# Side-chain swaps in an antibody Fv against a DUF3630 protein

The target is a DUF3630 domain-containing protein from the Rhizobium/Agrobacterium group.

Target sequence: MTFSISKHDGRTHSLEFDETELPALREFLHSHFKEIDIQEHVIHDDVVIAGTRLLFYYEWDPCLISMDEEGGHLLDFIFTRLSAGET

Starting Fv, numbered sequentially along each chain: VH: QVQLVQSGAEVKKPGSSVKVSCKASGGSFGDYSISWVRQAPGQGLEWMGGIIRIIDLTNYAQKFQGRVTITADESTSTAYMELSSLRSEDTAVYYCARPPPGIKFSNGFGIWGQGTMVTVSS VL: DIQMTQSPSTLSASVGDRVTITCRASQSVRNYLAWYQQKPGKAPKLLIYKASNLLSGVPSRFSGSGSGTEFTLTISSLQPDDFATYYCQQVKGFRPTFGGGTKVEIK

Backbone model:
Amino acid sequence: MTFSISKHDGRTHSLEFDETELPALREFLHSHFKEIDIQEHVIHDDVVIAGTRLLFYYEWDPCLISMDEEGGHLLDFIFTRLSAGET
Amino acid sequence: QVQLVQSGAEVKKPGSSVKVSCKASGGSFGDYSISWVRQAPGQGLEWMGGIIRIIDLTNYAQKFQGRVTITADESTSTAYMELSSLRSEDTAVYYCARPPPGIKFSNGFGIWGQGTMVTVSS
Amino acid sequence: DIQMTQSPSTLSASVGDRVTITCRASQSVRNYLAWYQQKPGKAPKLLIYKASNLLSGVPSRFSGSGSGTEFTLTISSLQPDDFATYYCQQVKGFRPTFGGGTKVEIK
């Protein structure tokens, strides 16, 4: 799996991935977090993990985006776990 | 049907600012990004910046950082681009553009405004 | 920003010719590459997205290929309507950039 993270400002981080990795990333999130809800839409999906909002954004290069500072920390944690190569 | 309609042509003096509007109709204004692209006479296309309201993100090309401001008003479904400290080389057609509806992952700009000519002359 | 280099800048061709235009990115953009056609006085028209997918309504003589840093647009048999300027654009991430353009002229 190839993932990268970008930091746009103090709130907005984006975890970037290839569209073929989306199913595995969703399964990773469901297996790693007990309180998770994903609501699907046309060009984005709303993700809530223990009250923290993230967004799958599909308009361009697919990514998982934080919406606040706590979300940014959560994305950094997710990236660290994915980068450890654990399956 | 999604349409982007821009404000009319403008003639400006060097050192002033211009604000071009881009009104969207026929669809999900807040769900899609709006980008601004300019083209000087006889030149290529330049992406200036864009606004992605759903994630509250505004990005600018390095060349325009500090001179361009892109905003949006959801109540009127209108995006704006303001370029300050105008110079003669800013004479160009300014386009707004967005992705086509319903296509995920790596969309180009499928819907364009008609363009707004901005002429900067003394 | 990712720089896009497009070649050639001008191309002379006859109706019926096979035309190939290339675009190179300064770093990998995977397949996040679009192609546009533009005629004088008009806004650009999107032809191809995701490097090789034809937008609905675009003639099948147009095709795109490539990934990573090297991409091509091919017109299999040039038609009179195809004399125009063509642009590539990388759309990876949130800071898209255009190539310099290729003007296809009648020979």

All structures and binding changes here come from a computational model's assessment of predicted interfaces, not from measurement.

## Trial 1: heavy Ser106 to Thr, light Gly93 to Asn

These swaps in CDR-H3 and CDR-L3 leave predicted affinity about level and are not kept. Heavy Thr106, like Ser, only grazes target Glu59. Light Asn93 loses the backbone hydrogen bond that Gly makes to target Asp61, apparently at little cost.

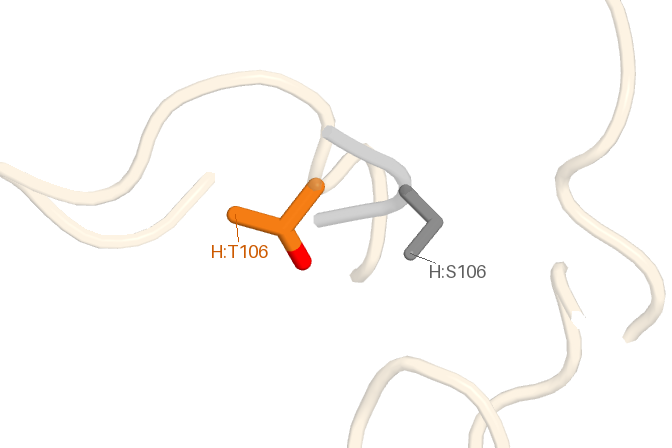
Heavy Ser106 to Thr, with the old side chain gray and the new orange; target residues, blue in close-ups, are too distant to appear. These views use one predicted model apiece and draw its polar contacts as dashes; the description keeps to bonds found in a majority of the models.

## Trial 2: heavy Asp31 to Glu, heavy Ile55 to Gln, light Tyr32 to Asp

The three swaps are predicted to be tolerated, and the parent sequence stays. In CDR-H1, the longer Glu31 reaches target Ile43 and His44. In CDR-H2, Gln55 trades contact with target Ile65 for Met67 and hydrogen bonds to Arg11, Thr12 and the Ser66 backbone. Light Asp32 replaces a ring resting against target Asp61 and Pro62 with a negative charge near Asp61, which may offset those gains.

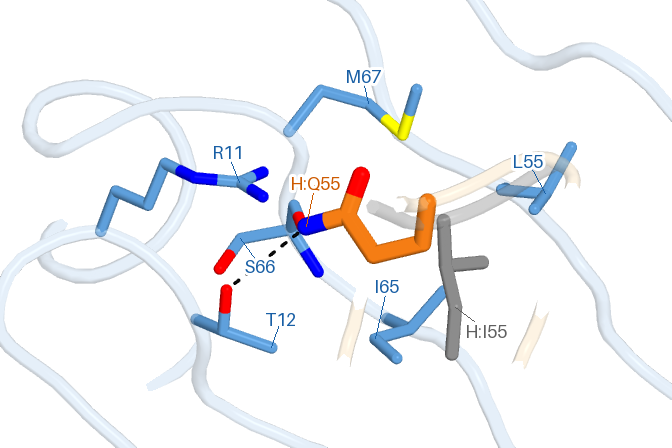
Heavy Ile55 to Gln, with target Arg11, Thr12, Ile65, Ser66 and Met67.

## Trial 3: heavy Ile54 to Leu, heavy Gly102 to Tyr, light Lys50 to Ser

Predicted binding hardly moves, so none of these is retained. Heavy Leu54 keeps target His44 and Leu55 but loses Tyr57, and heavy Tyr102 only brushes target Val42 despite its size. Ser50 in CDR-L2 gives up the salt bridge to target Glu19, suggesting that this pairing is dispensable.

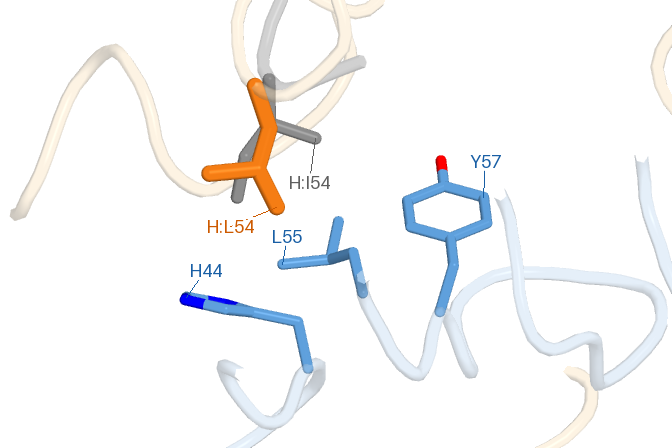
Heavy Ile54 to Leu, with target His44, Leu55 and Tyr57.

## Trial 4: heavy Ser33 to Gln, heavy Ser106 to Gly

Replacing both serines leaves the modelled interface about as good as before, and the parent sequence stands. Heavy Gln33 keeps its backbone hydrogen bond to target Glu59 but exchanges the side-chain bond for contact with Glu59 and Trp60. Heavy Gly106 gains a backbone hydrogen bond with target Trp60, perhaps through added flexibility.

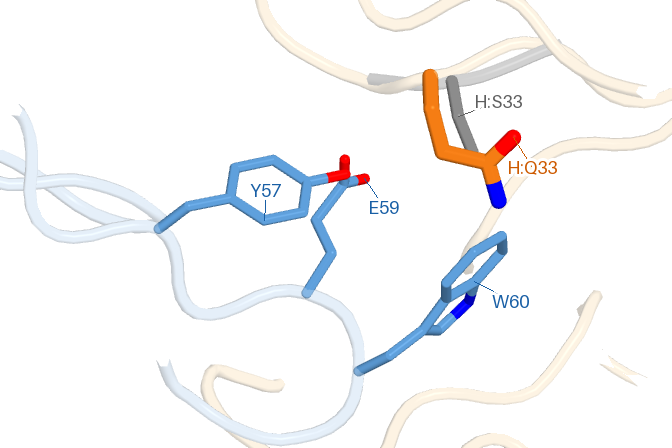
Heavy Ser33 to Gln, with target Tyr57, Glu59 and Trp60.

## Trial 5: heavy Ser33 to Leu, heavy Pro99 to Asp, light Phe94 to Gln

This combination is predicted to be severely damaging and is discarded. The complex cannot be placed reliably, so only the old contacts offer clues. Heavy Ser33 and Pro99 both meet target Glu59, where Leu offers no side-chain hydrogen bond and Asp could be repelled. Light Phe94 lies against target His8, Tyr57, Trp60 and Cys63, a largely aromatic patch that Gln probably fills poorly. Any of the swaps could be responsible.

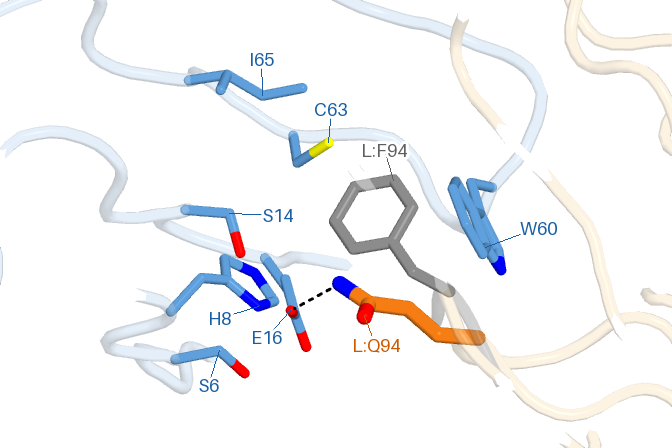
Light Phe94 to Gln, with target His8, Trp60, Cys63 and Ile65.

## Trial 6: heavy Ile103 to Pro, light Tyr32 to Phe

Predicted affinity is essentially unchanged, and the pair is dropped. Heavy position 103 has no lasting target contact either way. In CDR-L1, Phe32 covers target Asp61 and Pro62 as Tyr does, so the hydroxyl appears unnecessary.

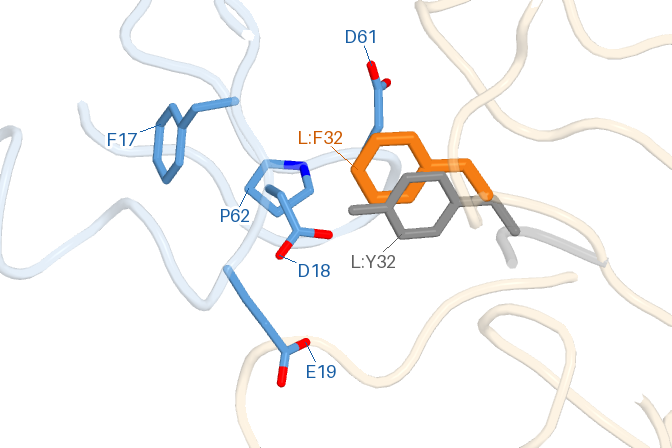
Light Tyr32 to Phe, with target Asp61 and Pro62.

## Trial 7: heavy Asp31 to Ala, light Tyr32 to Glu, light Lys50 to Asp

Predicted binding is weaker with these swaps, which are rejected. No dependable binding geometry emerges. In the parent sequence, heavy Asp31 is marginal, while light Tyr32 and Lys50 face target Asp61 and Glu19. Because light Asp32 and Ser50 were tolerated in separate trials, repulsion from adding two acids to this acidic region is a plausible but unisolated cause.

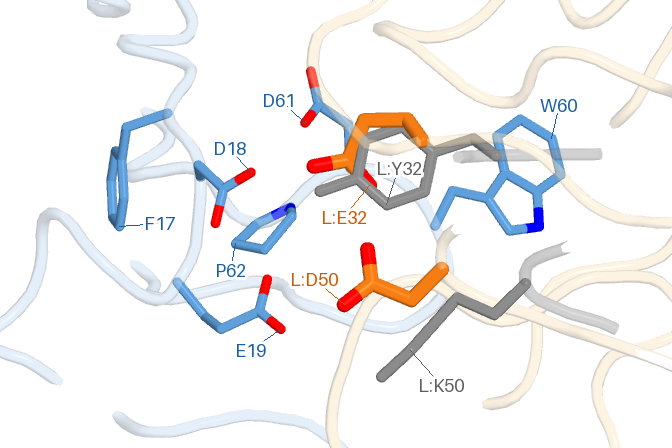
Light Tyr32 to Glu and Lys50 to Asp, with target Asp18, Glu19, Asp61 and Pro62.

## Trial 8: heavy Phe105 to Trp, light Lys92 to His

Both rings are predicted to be tolerated, without displacing the parent sequence. Heavy Trp105 retains target Glu19, Tyr58 and Pro62 and reaches Leu22, but loses a backbone hydrogen bond with Tyr58. Light His92 exchanges a salt bridge to target Glu16 for a hydrogen bond to Asp61. Gains and losses may cancel.

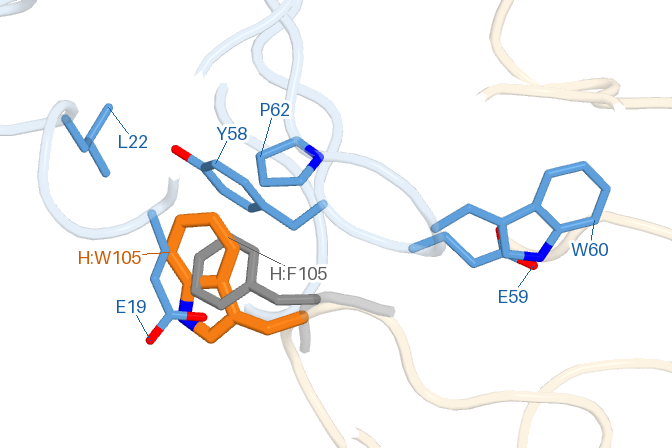
Heavy Phe105 to Trp, with target Glu19, Leu22, Tyr58 and Pro62.

## Trial 9: heavy Asn107 to Tyr, light Gly93 to Arg

These larger side chains make little difference to predicted binding and are not adopted. Heavy Tyr107 spreads across target Glu59, Trp60 and Pro62 but loses the backbone hydrogen bond with Glu59. Light Arg93 loses its backbone bond to target Asp61 and, despite its opposite charge, forms no salt bridge there.

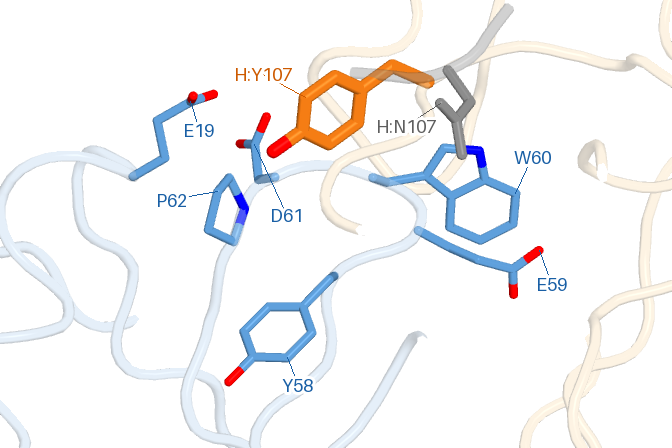
Heavy Asn107 to Tyr, with target Glu59, Trp60 and Pro62.

## Trial 10: heavy Ile55 to Val, light Val91 to Lys

The modelled interface improves, and this variant becomes the parent sequence. The smaller heavy Val55 keeps target Ile65 and adds Met67. In CDR-L3, Lys91 lies against target Trp60, which Val only skims, probably because its long aliphatic stem can reach the ring. Heavy Ile52 also gains contact with Trp60 while heavy Phe109 loses it. Neither swap can be credited alone.

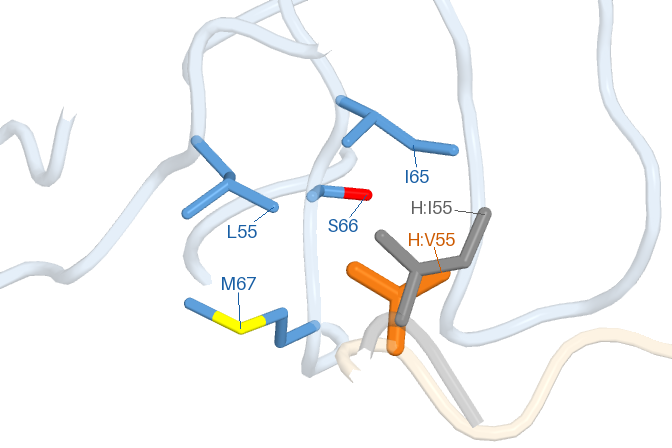
Heavy Ile55 to Val, with target Leu55, Ile65 and Met67.

## Trial 11: heavy Gly102 to Asn, heavy Lys104 to Leu

With these CDR-H3 swaps predicted affinity falls, so the parent sequence is kept. Heavy Asn102 loses a faint contact with target Val42. Heavy Leu104 still meets target Tyr58 but cannot form the salt bridge to Asp45 that Lys makes in the parent sequence. Since Tyr was tolerated at heavy 102, the lost charge is the likelier cause.

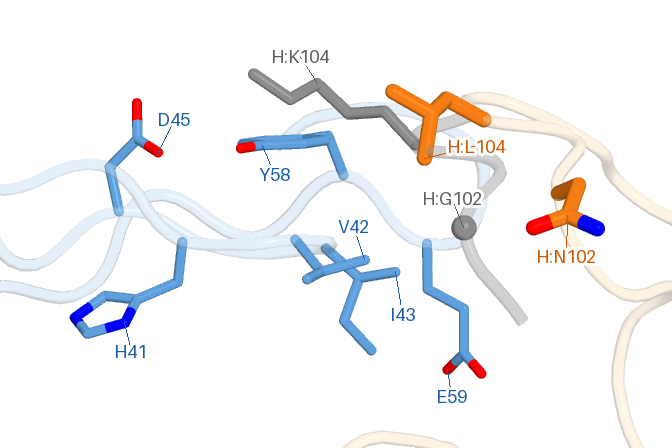
Heavy Lys104 to Leu and Gly102 to Asn, with target Val42, Asp45 and Tyr58.

## Trial 12: heavy Gly30 to Ser, light Leu55 to Ala, light Lys91 to Met

Predicted binding holds steady, and the swaps are not carried forward. Heavy 30 and light 55 make no persistent target contact before or after. Light Met91 rests against target Trp60 as Lys does, suggesting that reach matters more than charge here.

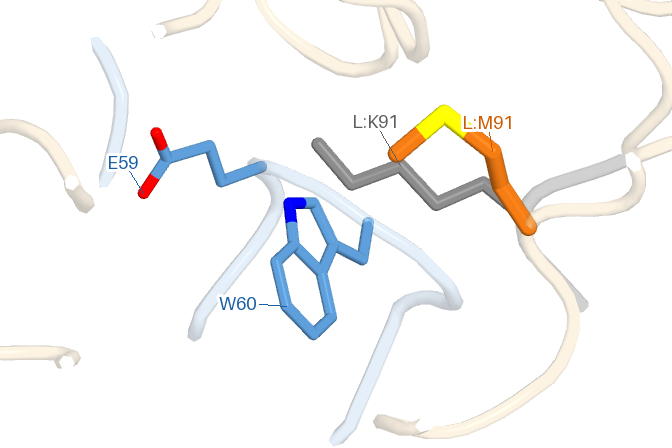
Light Lys91 to Met, with target Glu59 and Trp60.

## Trial 13: heavy Ile52 to Val, heavy Val55 to Tyr, heavy Lys104 to His

The modelled interface deteriorates, and this set is rejected. Heavy Val52 keeps target Tyr57 but falls short of Trp60, while heavy Tyr55 shifts from target Ile65 to Leu55. Heavy His104 hydrogen-bonds to the target Val42 backbone but loses the Asp45 salt bridge. That loss echoes trial 11, although the CDR-H2 swaps may contribute.

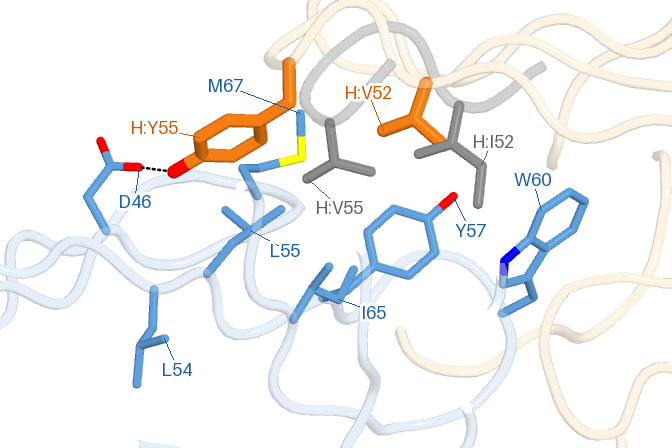
Heavy Val55 to Tyr and Ile52 to Val, with target Leu55, Tyr57, Trp60, Ile65 and Met67.

## Trial 14: heavy Asn107 to Ala, light Tyr32 to Pro, light Pro96 to Val

Together these swaps are predicted to be advantageous, and all enter the parent sequence. Heavy Ala107 loses the backbone hydrogen bond with target Glu59, and light Pro32 loses touch with target Pro62. Light Val96, however, sits more firmly against target Trp60. Heavy Ser106 gains hydrogen bonds to the backbone of target Tyr58 and Trp60, and heavy Asp56 forms a salt bridge with target Arg11. The benefit may come from the loops resettling rather than from any one side chain.

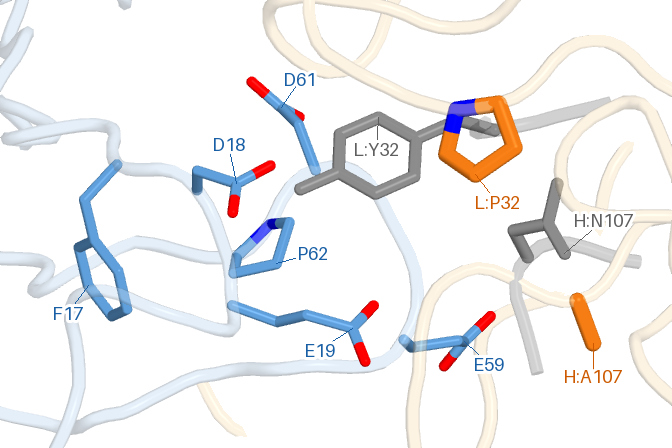
Light Tyr32 to Pro and heavy Asn107 to Ala, with target Glu59, Asp61 and Pro62.

## Trial 15: heavy Asp31 to Glu, heavy Lys104 to Arg

Predicted affinity rises with this pair, and both swaps are carried forward. Heavy Glu31 lies against target Ile43 and His44 and hydrogen-bonds to His44, where Asp scarcely reaches. Heavy Lys104 by now contacts only target Tyr58. Arg keeps that contact, restores the Asp45 salt bridge and hydrogen-bonds to the backbone of target His41 and Val42, as suits its broad guanidinium group. Glu31 brought no net gain amid other swaps in trial 2, which hints at Arg104 without isolating it.

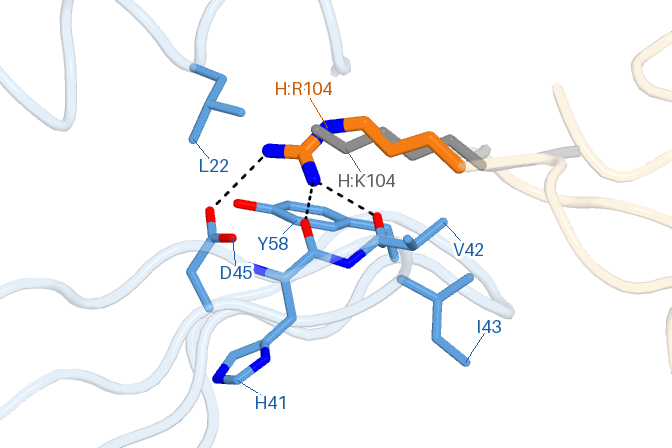
Heavy Lys104 to Arg, with target His41, Val42, Asp45 and Tyr58.

## Trial 16: heavy Leu57 to Phe, light Asn31 to Lys

These swaps are predicted to be neutral, leaving the parent sequence in place. Heavy Phe57 adds target Thr12 to the existing His8 contact, without evident benefit. Light Lys31 engages neither target Asp18 nor Glu19, both of which Asn brushes, so its charge finds no partner.

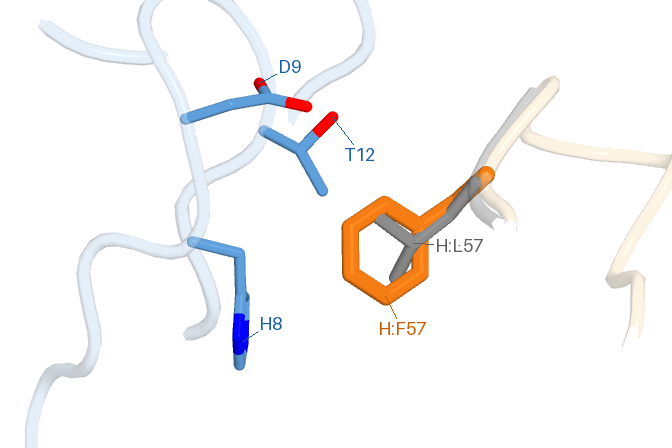
Heavy Leu57 to Phe, with target His8, Asp9 and Thr12.

## Trial 17: heavy Tyr32 to Leu, heavy Ile54 to Phe

Predicted binding is weaker, and neither swap is kept. Heavy Leu32 retains target Ile43 and adds Glu59. Heavy Phe54 loses target Tyr57, and heavy Glu31 loses its packing against target His44. Leu54 also lost Tyr57 yet was tolerated, so the contacts do not fully explain the decline.

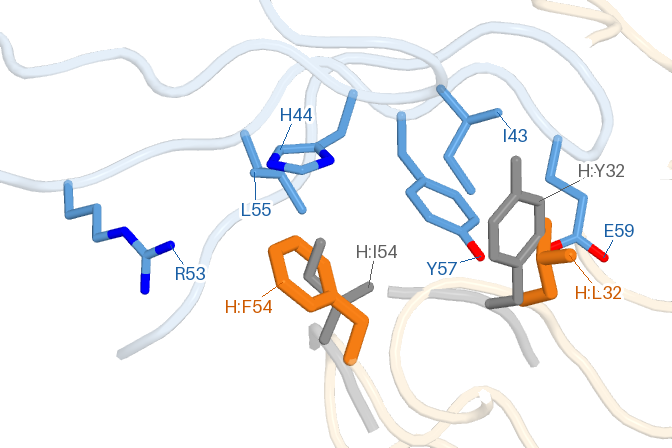
Heavy Ile54 to Phe and Tyr32 to Leu, with target Ile43, His44, Leu55, Tyr57 and Glu59.

## The resulting design

The best design, from trial 15, has far stronger predicted binding than the start and a confidently modelled interface. It carries heavy Glu31, Val55, Arg104 and Ala107, and light Pro32, Lys91 and Val96.

Final sequence: VH: QVQLVQSGAEVKKPGSSVKVSCKASGGSFGEYSISWVRQAPGQGLEWMGGIIRIVDLTNYAQKFQGRVTITADESTSTAYMELSSLRSEDTAVYYCARPPPGIRFSAGFGIWGQGTMVTVSS VL: DIQMTQSPSTLSASVGDRVTITCRASQSVRNPLAWYQQKPGKAPKLLIYKASNLLSGVPSRFSGSGSGTEFTLTISSLQPDDFATYYCQQKKGFRVTFGGGTKVEIK

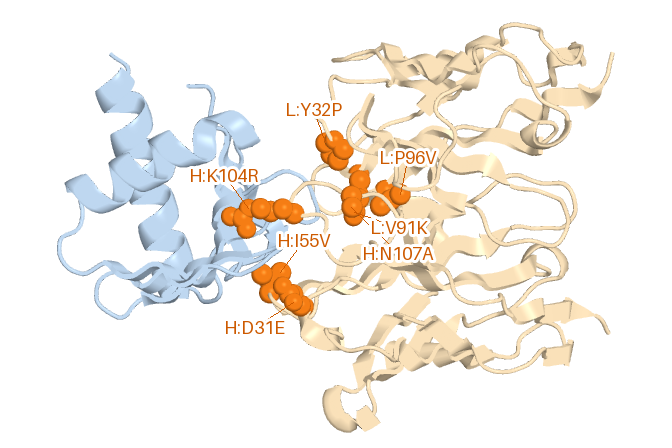
The final complex, with the target pale blue, the binder pale orange and changed side chains as orange spheres.

## What the predictions favor for this target

The interface centres on target Tyr57 to Pro62. The predictions favor nonpolar contact around target Trp60, supplied by heavy Ile52, light Phe94, light Val96 and a long side chain at light 91. Target Glu59 takes hydrogen bonds from heavy Ser33 and, in the final model, a salt bridge from light Lys91. An aromatic at heavy 105 covers target Tyr58 and Pro62, while heavy Ser106 bonds to the adjacent target backbone.

At the edges, the predictions favor a long cation at heavy 104, with Arg reaching target Asp45, and Glu at heavy 31 beside target His44. Modest aliphatic residues at heavy 54 and 55 suit target Leu55 and Ile65.

Because swaps were made in groups, the warnings are inferences. The predictions argue against removing the charge at heavy 104, placing aromatics at heavy 54 or 55, accumulating acids opposite target Glu19 and Asp61, and disturbing the Glu59 contacts together with light Phe94.